# Dressing a Charged, Glycine-Studded Surface: Antibody Substitutions on an OmpA Family Protein

How does an antibody grip a surface that offers so little to hold? The target is an OmpA family protein from Alphaproteobacteria, a relative of domains best known for binding the bacterial cell wall. The site combines helix and loop. Gly13, Gly68 and Gly70 have no side chains to grasp, while Leu12, Pro14, Leu60, Ala61, Tyr65 and Ile67 offer scattered nonpolar surface. Around them sit charges: Lys11, Lys21 and Arg63 are positive, Asp6 and Glu69 negative. A binder must fill shallow ground and answer those charges at once.

Target sequence: MRVGFDSGSAKLGPQASQQLKRIAEGMSKDEQLRLQLLAYAGGTSETASQARRLSLSRALAARSYLIGEGVRSTRIDVRALGNKSEGGPPDRIDIIITKR

The binder is an antibody Fv. H: marks its heavy chain and L: its light chain, and residues are numbered sequentially along each chain. Residues without a prefix belong to the target.

Starting binder: VH: EVQLVESGAEVKKPGASVKVSCKASGYTFTDFFIHWVRQAPGQRLEWMGWINTGTGYAKYSQKFQDRVTITRDTSASTAYMELSSLRSEDTAIYYCARSRRLPSKGGYTLPLAAFDYWGQGTLVTVSS VL: QSALTQPASVSGSPGQSITISCTGTSSDVGLIDYVSWFQQHPGKAPKLMLYDVSERPSGVSSRFSGSKSGNTASLTISGLQAEDEADYYCSSVTADADLVFGGGTKLTVL

Predicted starting complex, target first:
């Protein structure tokens, strides 16, 4: 699942928030599920550190939202990948659900 | 019209407990978090915890987690904060405030961050 | 103990602009993109003046504006008026969904 952001922004929009809320609801039904948040931000090799900082801010905002909806922090892993997307929208979080 | 109306002032002895209520009206109660924030005389605002009124899940600040319980009754549109083992330094005004679970239409707001409406505050006095 | 640092006091004259800072640390601070500002007059509950750094709720004067740079958010009040004399608090949310308040700033209008 992918959650999108406006360029240059770490703010969660209404659509992104609804996607995260649905994920949190699914997480409450099976305590074995874990989330990995792979965050990206657009940029060039010359702005790579800015892109990493922005991607971290995006991941942490999403993490905070999920905790507010009842997902325990130990079930959420965050990776700030900056401008290292190999395809798809440059300003996004990819959410990977795994079962343990 | 959105309102948060808190219960009346309390005078307690050390070691007692107090339970403050916060009745909400004018909006869909389960669409918001309720926070509890206190302020001792002449001191800063101090966050105590929140409850997600839709799920019933509560989270507490580390300072208060051993003594505070936050609950809600959705049929009464009311949140409650109970503080136990009261000490004189717990003398303060206790506020409830709401924040949105979902961003407002057209806006970008992390749900917990904006406290747009506050209760009037409840003075709790703890005296020996 | 506060995770957000504000100056203890600021002052200005009517008609001037003043700025109040709110600084977190980069390693464990509230999310700077979600800073809110509150005005509190004596004996009253706080009032939301800004959210999401720079957004004004309905009914808040355009004299109140917000910005951020790095891990510092700022509240600017232009055209200072006597009724602006109050305590001002910033707040943010952490990555763990905890709330934090700054220590507050007393604004005096001379």
């Amino acid at each position: 699942m992918r959650v999108g952001f406006d360029s240059g922004s770490a703010k969660l929009g209404p659509q992104a928030s609804q996607q995260l809320k649905r994920i949190a609801e699914g997480m409450s039904k099976d305590e074995q599920l874990r989330l990995q948040l792979l965050a990206y931000a657009g940029g060039t090799s010359e702005t790579a550190s800015q892109a990493r900082r922005l991607s971290l801010s995006r991941a942490l905002a999403a993490r905070s939202y999920l905790i507010g909806e009842g997902v325990r922090s130990t079930r959420i892993d965050v990776r700030a990948l900056g401008n290292k997307s190999e395809g798809g929208p440059p300003d996004r979080i990819d959410i990977i659900i795994t079962k343990r | 019209e959105v309102q948060l109306v808190e219960s009346g002032a309390e005078v307690k002895k050390p070691g007692a407990s107090v339970k403050v209520s916060c009745k909400a009206s004018g909006y869909t109660f389960t669409d918001f978090f309720i926070h509890w924030v206190r302020q001792a005389p002449g001191q800063r605002l101090e966050w105590m915890g929140w409850i997600n009124t839709g799920t019933g899940y509560a989270k507490y600040s580390q300072k208060f987690q051993d003594r505070v319980t936050i609950t809600r009754d959705t049929s009464a549109s009311t949140a409650y904060m109970e503080l136990s083992s009261l000490r004189s330094e717990d003398t303060a005004i206790y506020y409830c405030a709401r924040s949105r679970r979902l961003p407002s239409k057209g806006g970008y707001t992390l749900p917990l961050a904006a406290f747009d409406y506050w209760g009037q505050g409840t003075l709790v006095t703890v005296s020996s | 103990q506060s995770a957000l640092t504000q100056p203890a006091s600021v002052s200005g004259s009517p008609g001037q602009s003043i700025t109040i800072s709110c600084t977190g640390t980069s390693s464990d601070v509230g999310l700077i993109d979600y800073v809110s500002w509150f005005q509190q007059h004596p004996g009253k509950a706080p009032k939301l003046m800004l959210y999401d750094v720079s957004e004004r709720p309905s009914g808040v004067s355009s004299r109140f504006s917000g910005s951020k740079s790095g891990n510092t958010a700022s509240l600017t009040i232009s055209g200072l008026q006597a009724e602006d004399e109050a305590d001002y608090y910033c707040s943010s949310v952490t990555a763990d969904a905890d709330l934090v308040f700054g220590g507050g700033t007393k604004l005096t209008v001379l």

Every structure here is modelled, and whether a substitution strengthens, weakens or leaves binding alone is a computed verdict, not a measured one.

In the starting model, heavy-chain aromatics cover the glycines, H:Arg101 pairs with Glu69, and L:Asp96 pairs with Arg63. Each candidate below alters the working design, meaning the best one so far.

## 1. H:Leu102→Lys and L:Val93→Leu

H:Leu102, in CDR-H3, lies against Ser17 and Gln18. L:Val93, in CDR-L3, only grazes Ser64. The candidate puts a charged chain at the first position and a longer nonpolar one at the second.

By the score it is level with the working design, which stays as it is. H:Lys102 loses steady contact, plausibly because its positive charge is poorly placed near Lys21. Meanwhile L:Leu93 settles on Ser64, and H:Thr109 gains hydrogen bonds to Leu12 and Ser17. These gains may offset the loss.

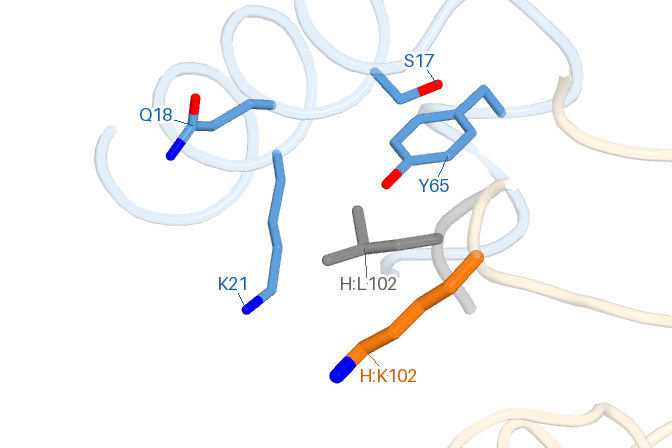
H:Leu102→Lys near Ser17, Gln18, Lys21 and Tyr65, with the old side chain gray, the new one orange and the target's residues blue. Throughout, dashed lines are the polar contacts of just the one model drawn; the text follows the consensus of the predictions, so the two can differ.

## 2. H:Trp50→Ser and L:Tyr34→Gln

H:Trp50, in CDR-H2, covers Gly68. L:Tyr34, in CDR-L1, hydrogen-bonds to the backbone of Ala10 and Leu12 and rests on Lys11 and Ala61. Both aromatic rings give way to smaller polar groups.

The candidate is far inferior by the score, so the working design is unchanged. The model no longer places the binder with confidence, and no new contacts can be read. The likely cost is aromatic surface, though the pair cannot say which ring matters more.

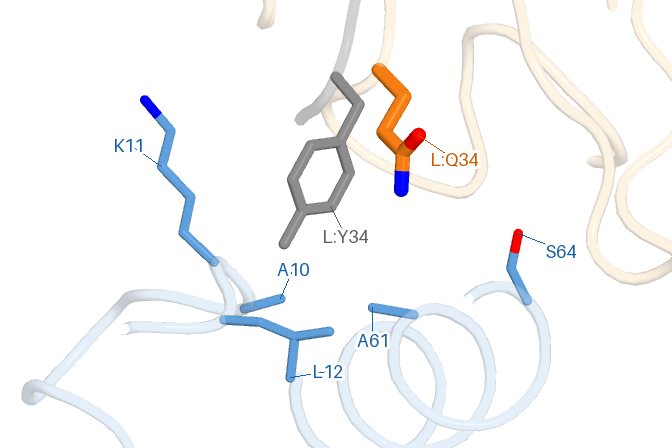
L:Tyr34→Gln, drawn with Ala10, Lys11, Leu12, Ala61 and Ser64.

## 3. H:Phe33→Asn and L:Tyr34→Met

H:Phe33, in CDR-H1, is another aromatic lying on Gly68. It becomes a small amide. L:Tyr34, with the contacts just described, becomes methionine, which is nonpolar and flexible but has neither ring nor hydroxyl.

Again the result is far inferior by the score, and the working design carries on. The binding pose is uncertain, so the new side chains have no dependable contacts to report. Losing aromatic surface on both chains is a reasonable suspect, with the blame still shared.

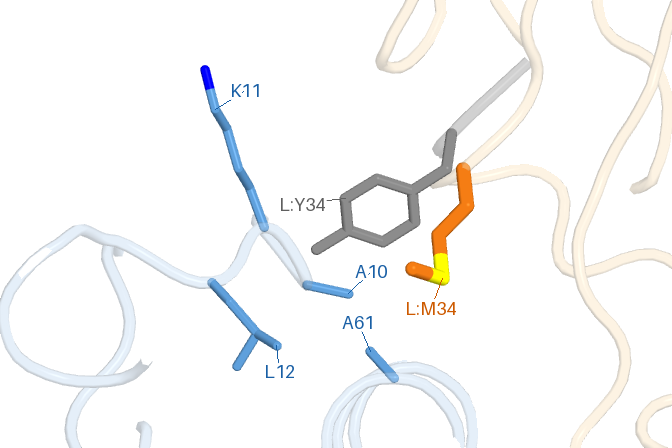
L:Tyr34→Met, drawn with Ala10, Lys11, Leu12 and Ala61.

## 4. H:Tyr108→Trp and H:Thr109→Leu

Now to the CDR-H3 loop. H:Tyr108 hydrogen-bonds to Asp6 and spreads over Lys11, Leu12, Gly13 and Pro14. Its neighbor H:Thr109 just brushes Leu12. One aromatic replaces another, and a nonpolar chain replaces a small polar one.

This candidate is inferior by the score and is set aside. H:Trp108 keeps only a glancing touch on Leu12, and H:Leu109 does no more than the threonine did. Tryptophan is bulkier and lacks tyrosine's hydroxyl, which may be why the broad contact and the Asp6 bond vanish.

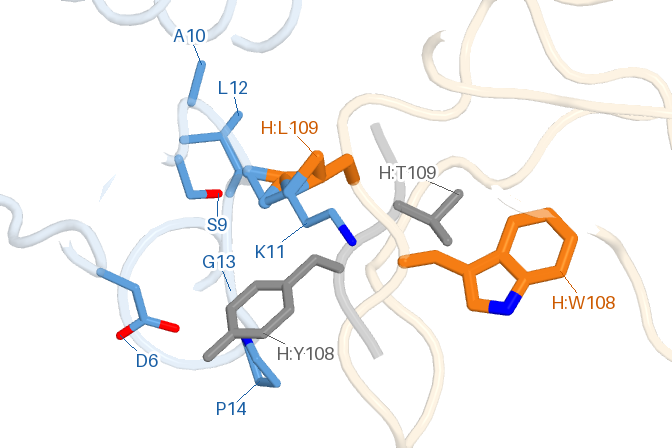
H:Tyr108→Trp and H:Thr109→Leu, drawn with Asp6, Ser9, Ala10, Lys11, Leu12, Gly13 and Pro14.

## 5. H:Trp50→Met and H:Tyr57→Leu

Both positions are in CDR-H2, where H:Trp50 covers Gly68 and H:Tyr57 covers Gly70. The candidate keeps nonpolar character at each but removes the rings.

By the score, this pair is inferior, and the working design holds. H:Met50 and H:Leu57 now merely graze the same glycines. A plausible reading is that flexible aliphatic chains cover bare glycine less well than broad rings do.

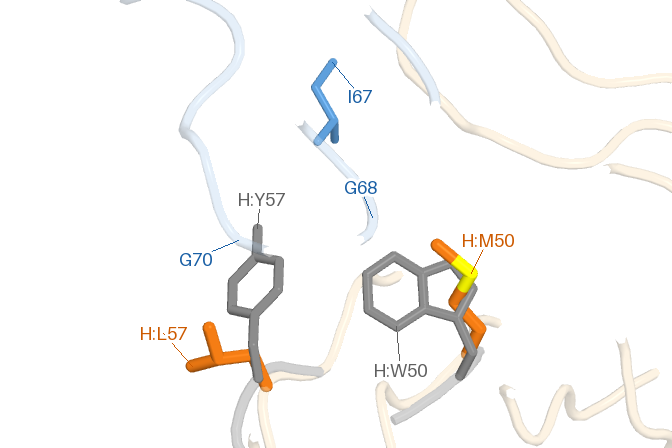
H:Tyr57→Leu and H:Trp50→Met, drawn with Ile67, Gly68 and Gly70.

## 6. H:Phe33→Val and L:Asp96→Thr

H:Phe33 returns, this time trading its ring on Gly68 for a small branched chain. In CDR-L3, L:Asp96 forms a salt bridge with Arg63, and threonine replaces it with a neutral group.

The score calls this far inferior; nothing is carried forward. With no trustworthy placement of the binder, the new contacts are unknown. Threonine cannot supply the negative charge that Arg63 had, and valine offers less surface than phenylalanine. Either loss could contribute.

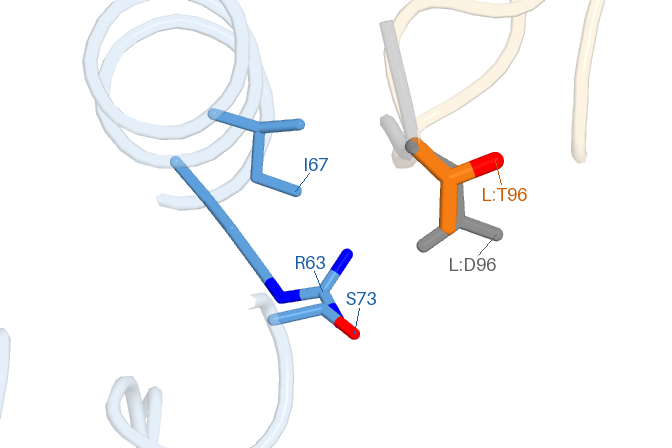
L:Asp96→Thr, drawn with Arg63, Ile67 and Ser73.

## 7. H:Pro103→Leu and L:Ala97→Thr

H:Pro103, in CDR-H3, sits on Pro14 and Ser17. L:Ala97, in CDR-L3, sits on Ser64 and Ile67. Both replacements are larger, and leucine is still nonpolar.

The candidate proves far inferior by the score, leaving the working design in place. H:Leu103 has no steady contact, while L:Thr97 keeps both of its neighbors. H:Trp50 picks up Ile67, but the backbone of L:Thr94 lets go of Ser64. Nonpolar character alone evidently does not replace the proline's contact, perhaps because leucine is more flexible.

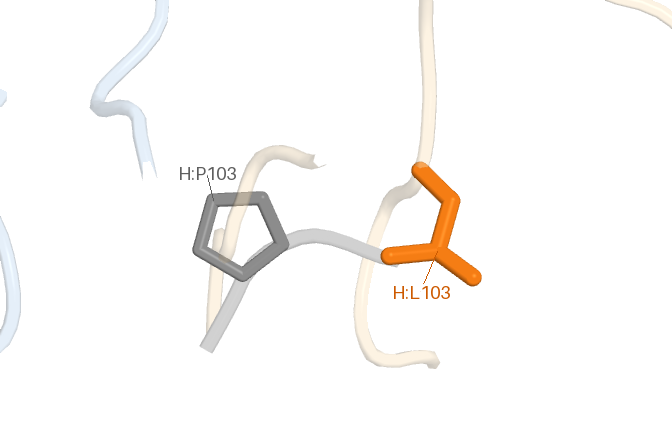
H:Pro103→Leu, with the old binder laid onto the new pose and no target residue close enough to be drawn.

## 8. H:Tyr108→Trp and L:Ala97→Ser

Here is H:Tyr108→Trp again, with a different partner. The tyrosine still bonds to Asp6 and covers Lys11 through Pro14. L:Ala97, on Ser64 and Ile67, gains a hydroxyl.

It is inferior by the score, and the working design remains. H:Trp108 now rests on Gly13 and Pro14 but misses Asp6, Lys11 and Leu12. L:Ser97 hydrogen-bonds to Ser64 and stays on Ile67, and L:Asp52 gains a salt bridge with Lys11, while L:Thr94 loses its bond to Ser64. The new polar contacts apparently do not repay what is lost, and the missing tyrosine hydroxyl is again a fair suspect.

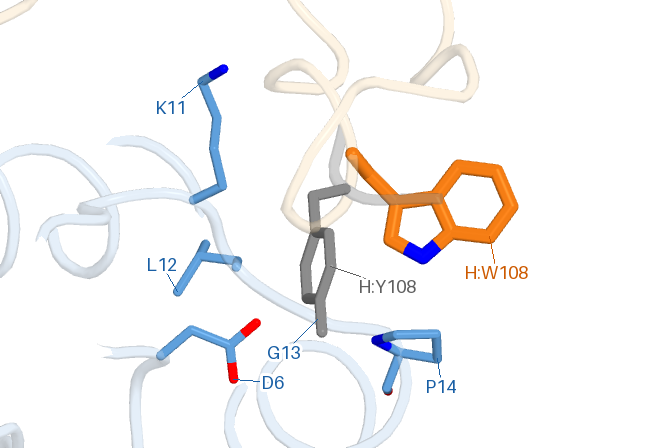
H:Tyr108→Trp, drawn with Asp6, Lys11, Leu12, Gly13 and Pro14.

## 9. L:Leu31→Val and L:Ala97→Asn

L:Leu31, in CDR-L1, covers Leu60 and Ala61. Valine shortens it. At L:Ala97, beside Ser64 and Ile67, asparagine adds a polar amide.

Judged by the score, the candidate is inferior and goes no further. L:Asn97 keeps its neighbors and adds hydrogen bonds to Ser64, yet L:Val31 loses steady contact. L:Tyr34 also drops its bond to Ala10, and L:Thr94 its bond to Ser64. The shorter valine probably leaves Leu60 and Ala61 uncovered.

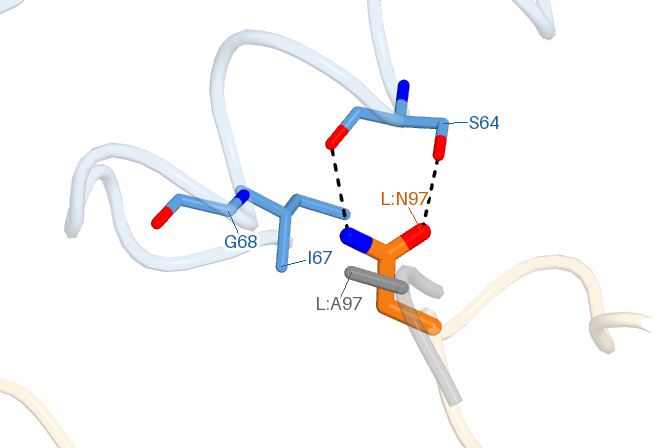
L:Ala97→Asn, drawn with Ser64, Ile67 and Gly68.

## 10. L:Leu31→Pro and L:Thr94→His

L:Leu31 changes again, now to a compact, rigid proline. L:Thr94, in CDR-L3, hydrogen-bonds to Ser64 through its own backbone, and histidine gives it a larger side chain.

The outcome is inferior by the score, with no change to the working design. L:Pro31 holds Leu60 but gives up Ala61. L:His94 keeps the backbone bond, as a contact that does not use the side chain might. The reduced nonpolar cover at position 31 is the visible loss, although histidine may also carry a cost.

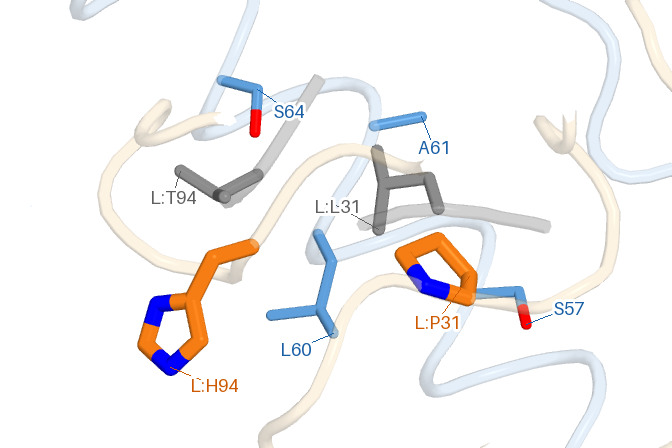
L:Leu31→Pro and L:Thr94→His, drawn with Ser57, Leu60, Ala61 and Ser64.

## 11. H:Thr55→Ile and H:Lys105→Gly

H:Thr55, in CDR-H2, only skims Glu69. H:Lys105, in CDR-H3, has no steady target contact. One substitution enlarges a nonpolar surface; the other removes a positive charge and its whole side chain.

This one is superior by the score, and both substitutions enter the working design. H:Ile55 now lies against Glu69, probably through the larger nonpolar surface it offers. H:Gly105 still touches nothing steadily, so its share of the gain is unknown.

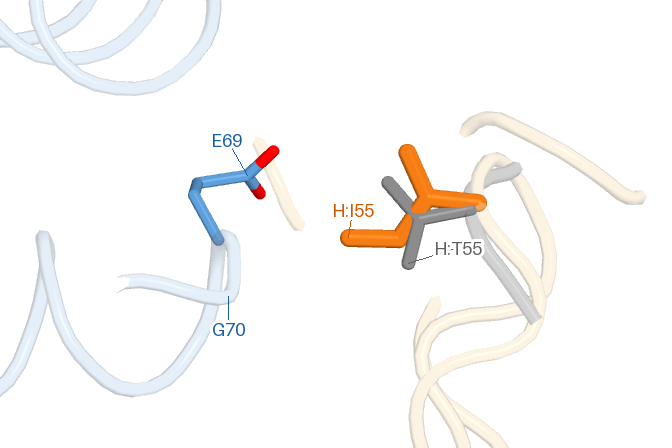
H:Thr55→Ile, drawn with Glu69 and Gly70.

## 12. H:Ser99→Gly and H:Leu112→Ile

Both residues belong to CDR-H3, and neither has steady contact with the target. Glycine strips away a side chain, while isoleucine only reshapes one of similar size.

Against the updated working design, the candidate is inferior by the score and is dropped. H:Ile112 brushes Ser64, and H:Thr109 gains a hydrogen bond to Ser17. Those contacts do not explain the decline. Glycine's extra flexibility might, but this pair cannot prove it.

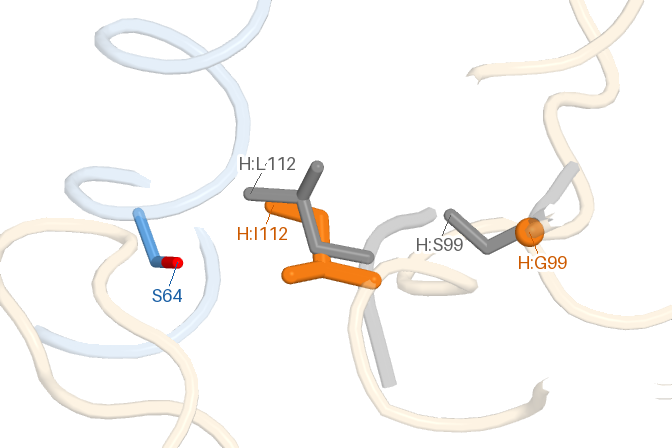
H:Leu112→Ile and H:Ser99→Gly, drawn with Ser64.

## 13. L:Leu31→Ile and L:Asp33→His

L:Leu31 still covers Leu60 and Ala61. Nearby in CDR-L1, L:Asp33 skims Ala10 and Ser57. Isoleucine keeps the size but branches differently; histidine swaps an acid for an aromatic ring.

By the score the two designs are on a par, so the working design stays. L:Ile31 slips to a light touch on Ser57, while L:His33 settles on Ala10 and Ser57. H:Arg101 adds contact with Glu69, and H:Leu102 leaves Ser17. The histidine's larger surface may compensate for the weaker cover at position 31.

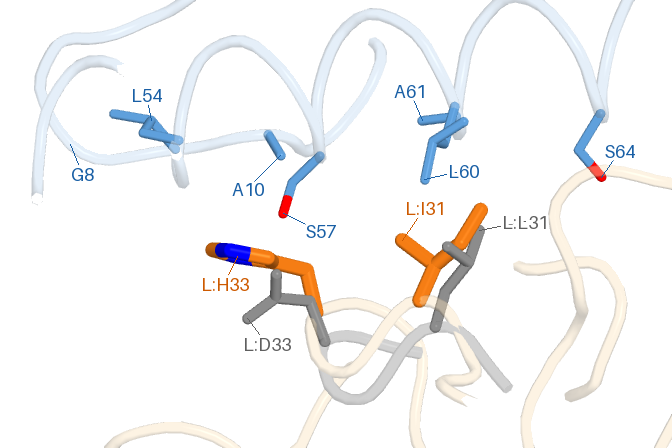
L:Leu31→Ile and L:Asp33→His, drawn with Gly8, Ala10, Leu54, Ser57, Leu60, Ala61 and Ser64.

## 14. H:Leu112→Ile and L:Gly30→Leu

H:Leu112→Ile comes back with a new partner. L:Gly30, in CDR-L1, has no steady target contact, and neither does H:Leu112. Leucine adds a nonpolar side chain where there was none.

The candidate is superior by the score, and the working design takes on both substitutions. Neither new side chain meets the target steadily. Instead, H:Thr109 bonds backbone to backbone with Leu12, L:Ala95 does the same with Ser64, and H:Leu110 reaches Tyr65. An indirect effect on the loops is possible, but the contacts do not show how it would arise.

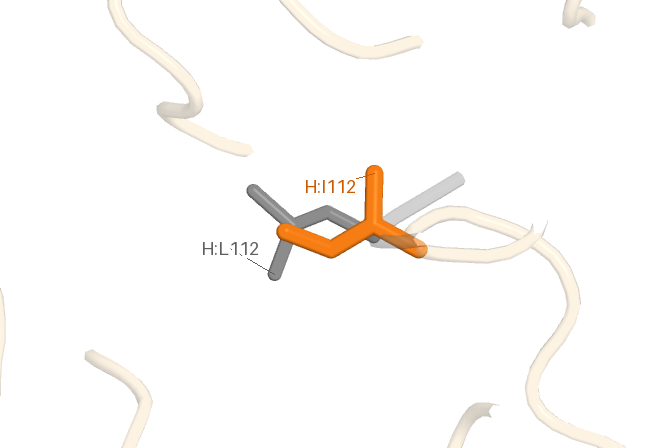
H:Leu112→Ile, with no target residue close enough to be drawn.

## 15. H:Trp50→Gln and H:Tyr108→Ile

H:Trp50 covers Gly68, and H:Tyr108 spreads over Asp6, Lys11, Leu12, Gly13 and Pro14. The candidate replaces one ring with a polar amide and the other with a branched aliphatic chain.

It is far inferior by the score, and the working design stands. The modelled pose is too uncertain to yield new contacts. Both aromatic surfaces are gone, which probably hurts, though the two effects cannot be separated.

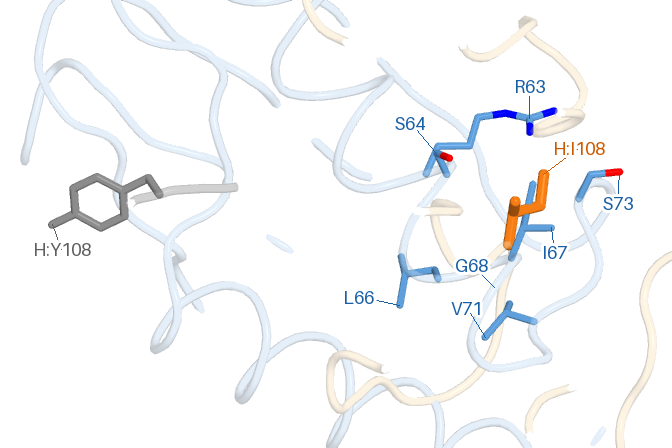
H:Tyr108→Ile, with the variant laid onto the earlier design's pose and Arg63, Ser64, Leu66, Ile67, Gly68, Val71 and Ser73 drawn.

## The design that remains

The overall best is the working design from candidate 14. It carries H:Thr55→Ile, H:Lys105→Gly, H:Leu112→Ile and L:Gly30→Leu, and is far superior to the start by the score. Its interface is modelled with confidence, but whether it binds in reality is unknown.

Final binder: VH: EVQLVESGAEVKKPGASVKVSCKASGYTFTDFFIHWVRQAPGQRLEWMGWINTGIGYAKYSQKFQDRVTITRDTSASTAYMELSSLRSEDTAIYYCARSRRLPSGGGYTLPIAAFDYWGQGTLVTVSS VL: QSALTQPASVSGSPGQSITISCTGTSSDVLLIDYVSWFQQHPGKAPKLMLYDVSERPSGVSSRFSGSKSGNTASLTISGLQAEDEADYYCSSVTADADLVFGGGTKLTVL

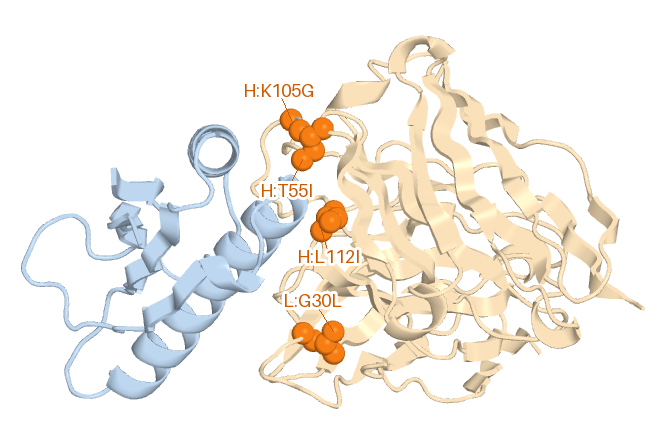
The whole final complex, with the target pale blue, the binder pale orange and the side chains that differ from the start shown as orange spheres.

## What this target wants from a binder

The predictions favor broad aromatics over the glycines: phenylalanine at H:33, tryptophan at H:50 and tyrosine at H:57. No replacement tried at these positions helps, whether polar or aliphatic, though each arrived with a partner. Tyrosine also looks preferred at H:108 and L:34, where a ring and a hydroxyl serve together. Tryptophan at H:108 falls short in both pairings.

Charges deserve partners. The models favor keeping L:Asp96 opposite Arg63 and H:Arg101 opposite Glu69, although the arginine is never tested. Lysine at H:102 loses its contact near Lys21, yet that candidate stays level, so this position seems forgiving.

For nonpolar cover, leucine at L:31 suits Leu60 and Ala61. Valine and proline appear in inferior pairs, while isoleucine appears in a level one. Proline at H:103 looks worth keeping, and isoleucine at H:55 is a promising way to cover Glu69. At L:97, added polar groups find Ser64 without any candidate improving, so small alanine remains the safer choice.

Away from direct contact, caution is wise. H:Leu112→Ile appears in both an inferior and a superior pair, so its partners or the combinations matter. L:Gly30→Leu and H:Lys105→Gly belong to superior pairs, but neither is proven alone. What the predictions most clearly advise against is giving up the aromatic cover or leaving Arg63 without its acid in exchange for a few new polar contacts.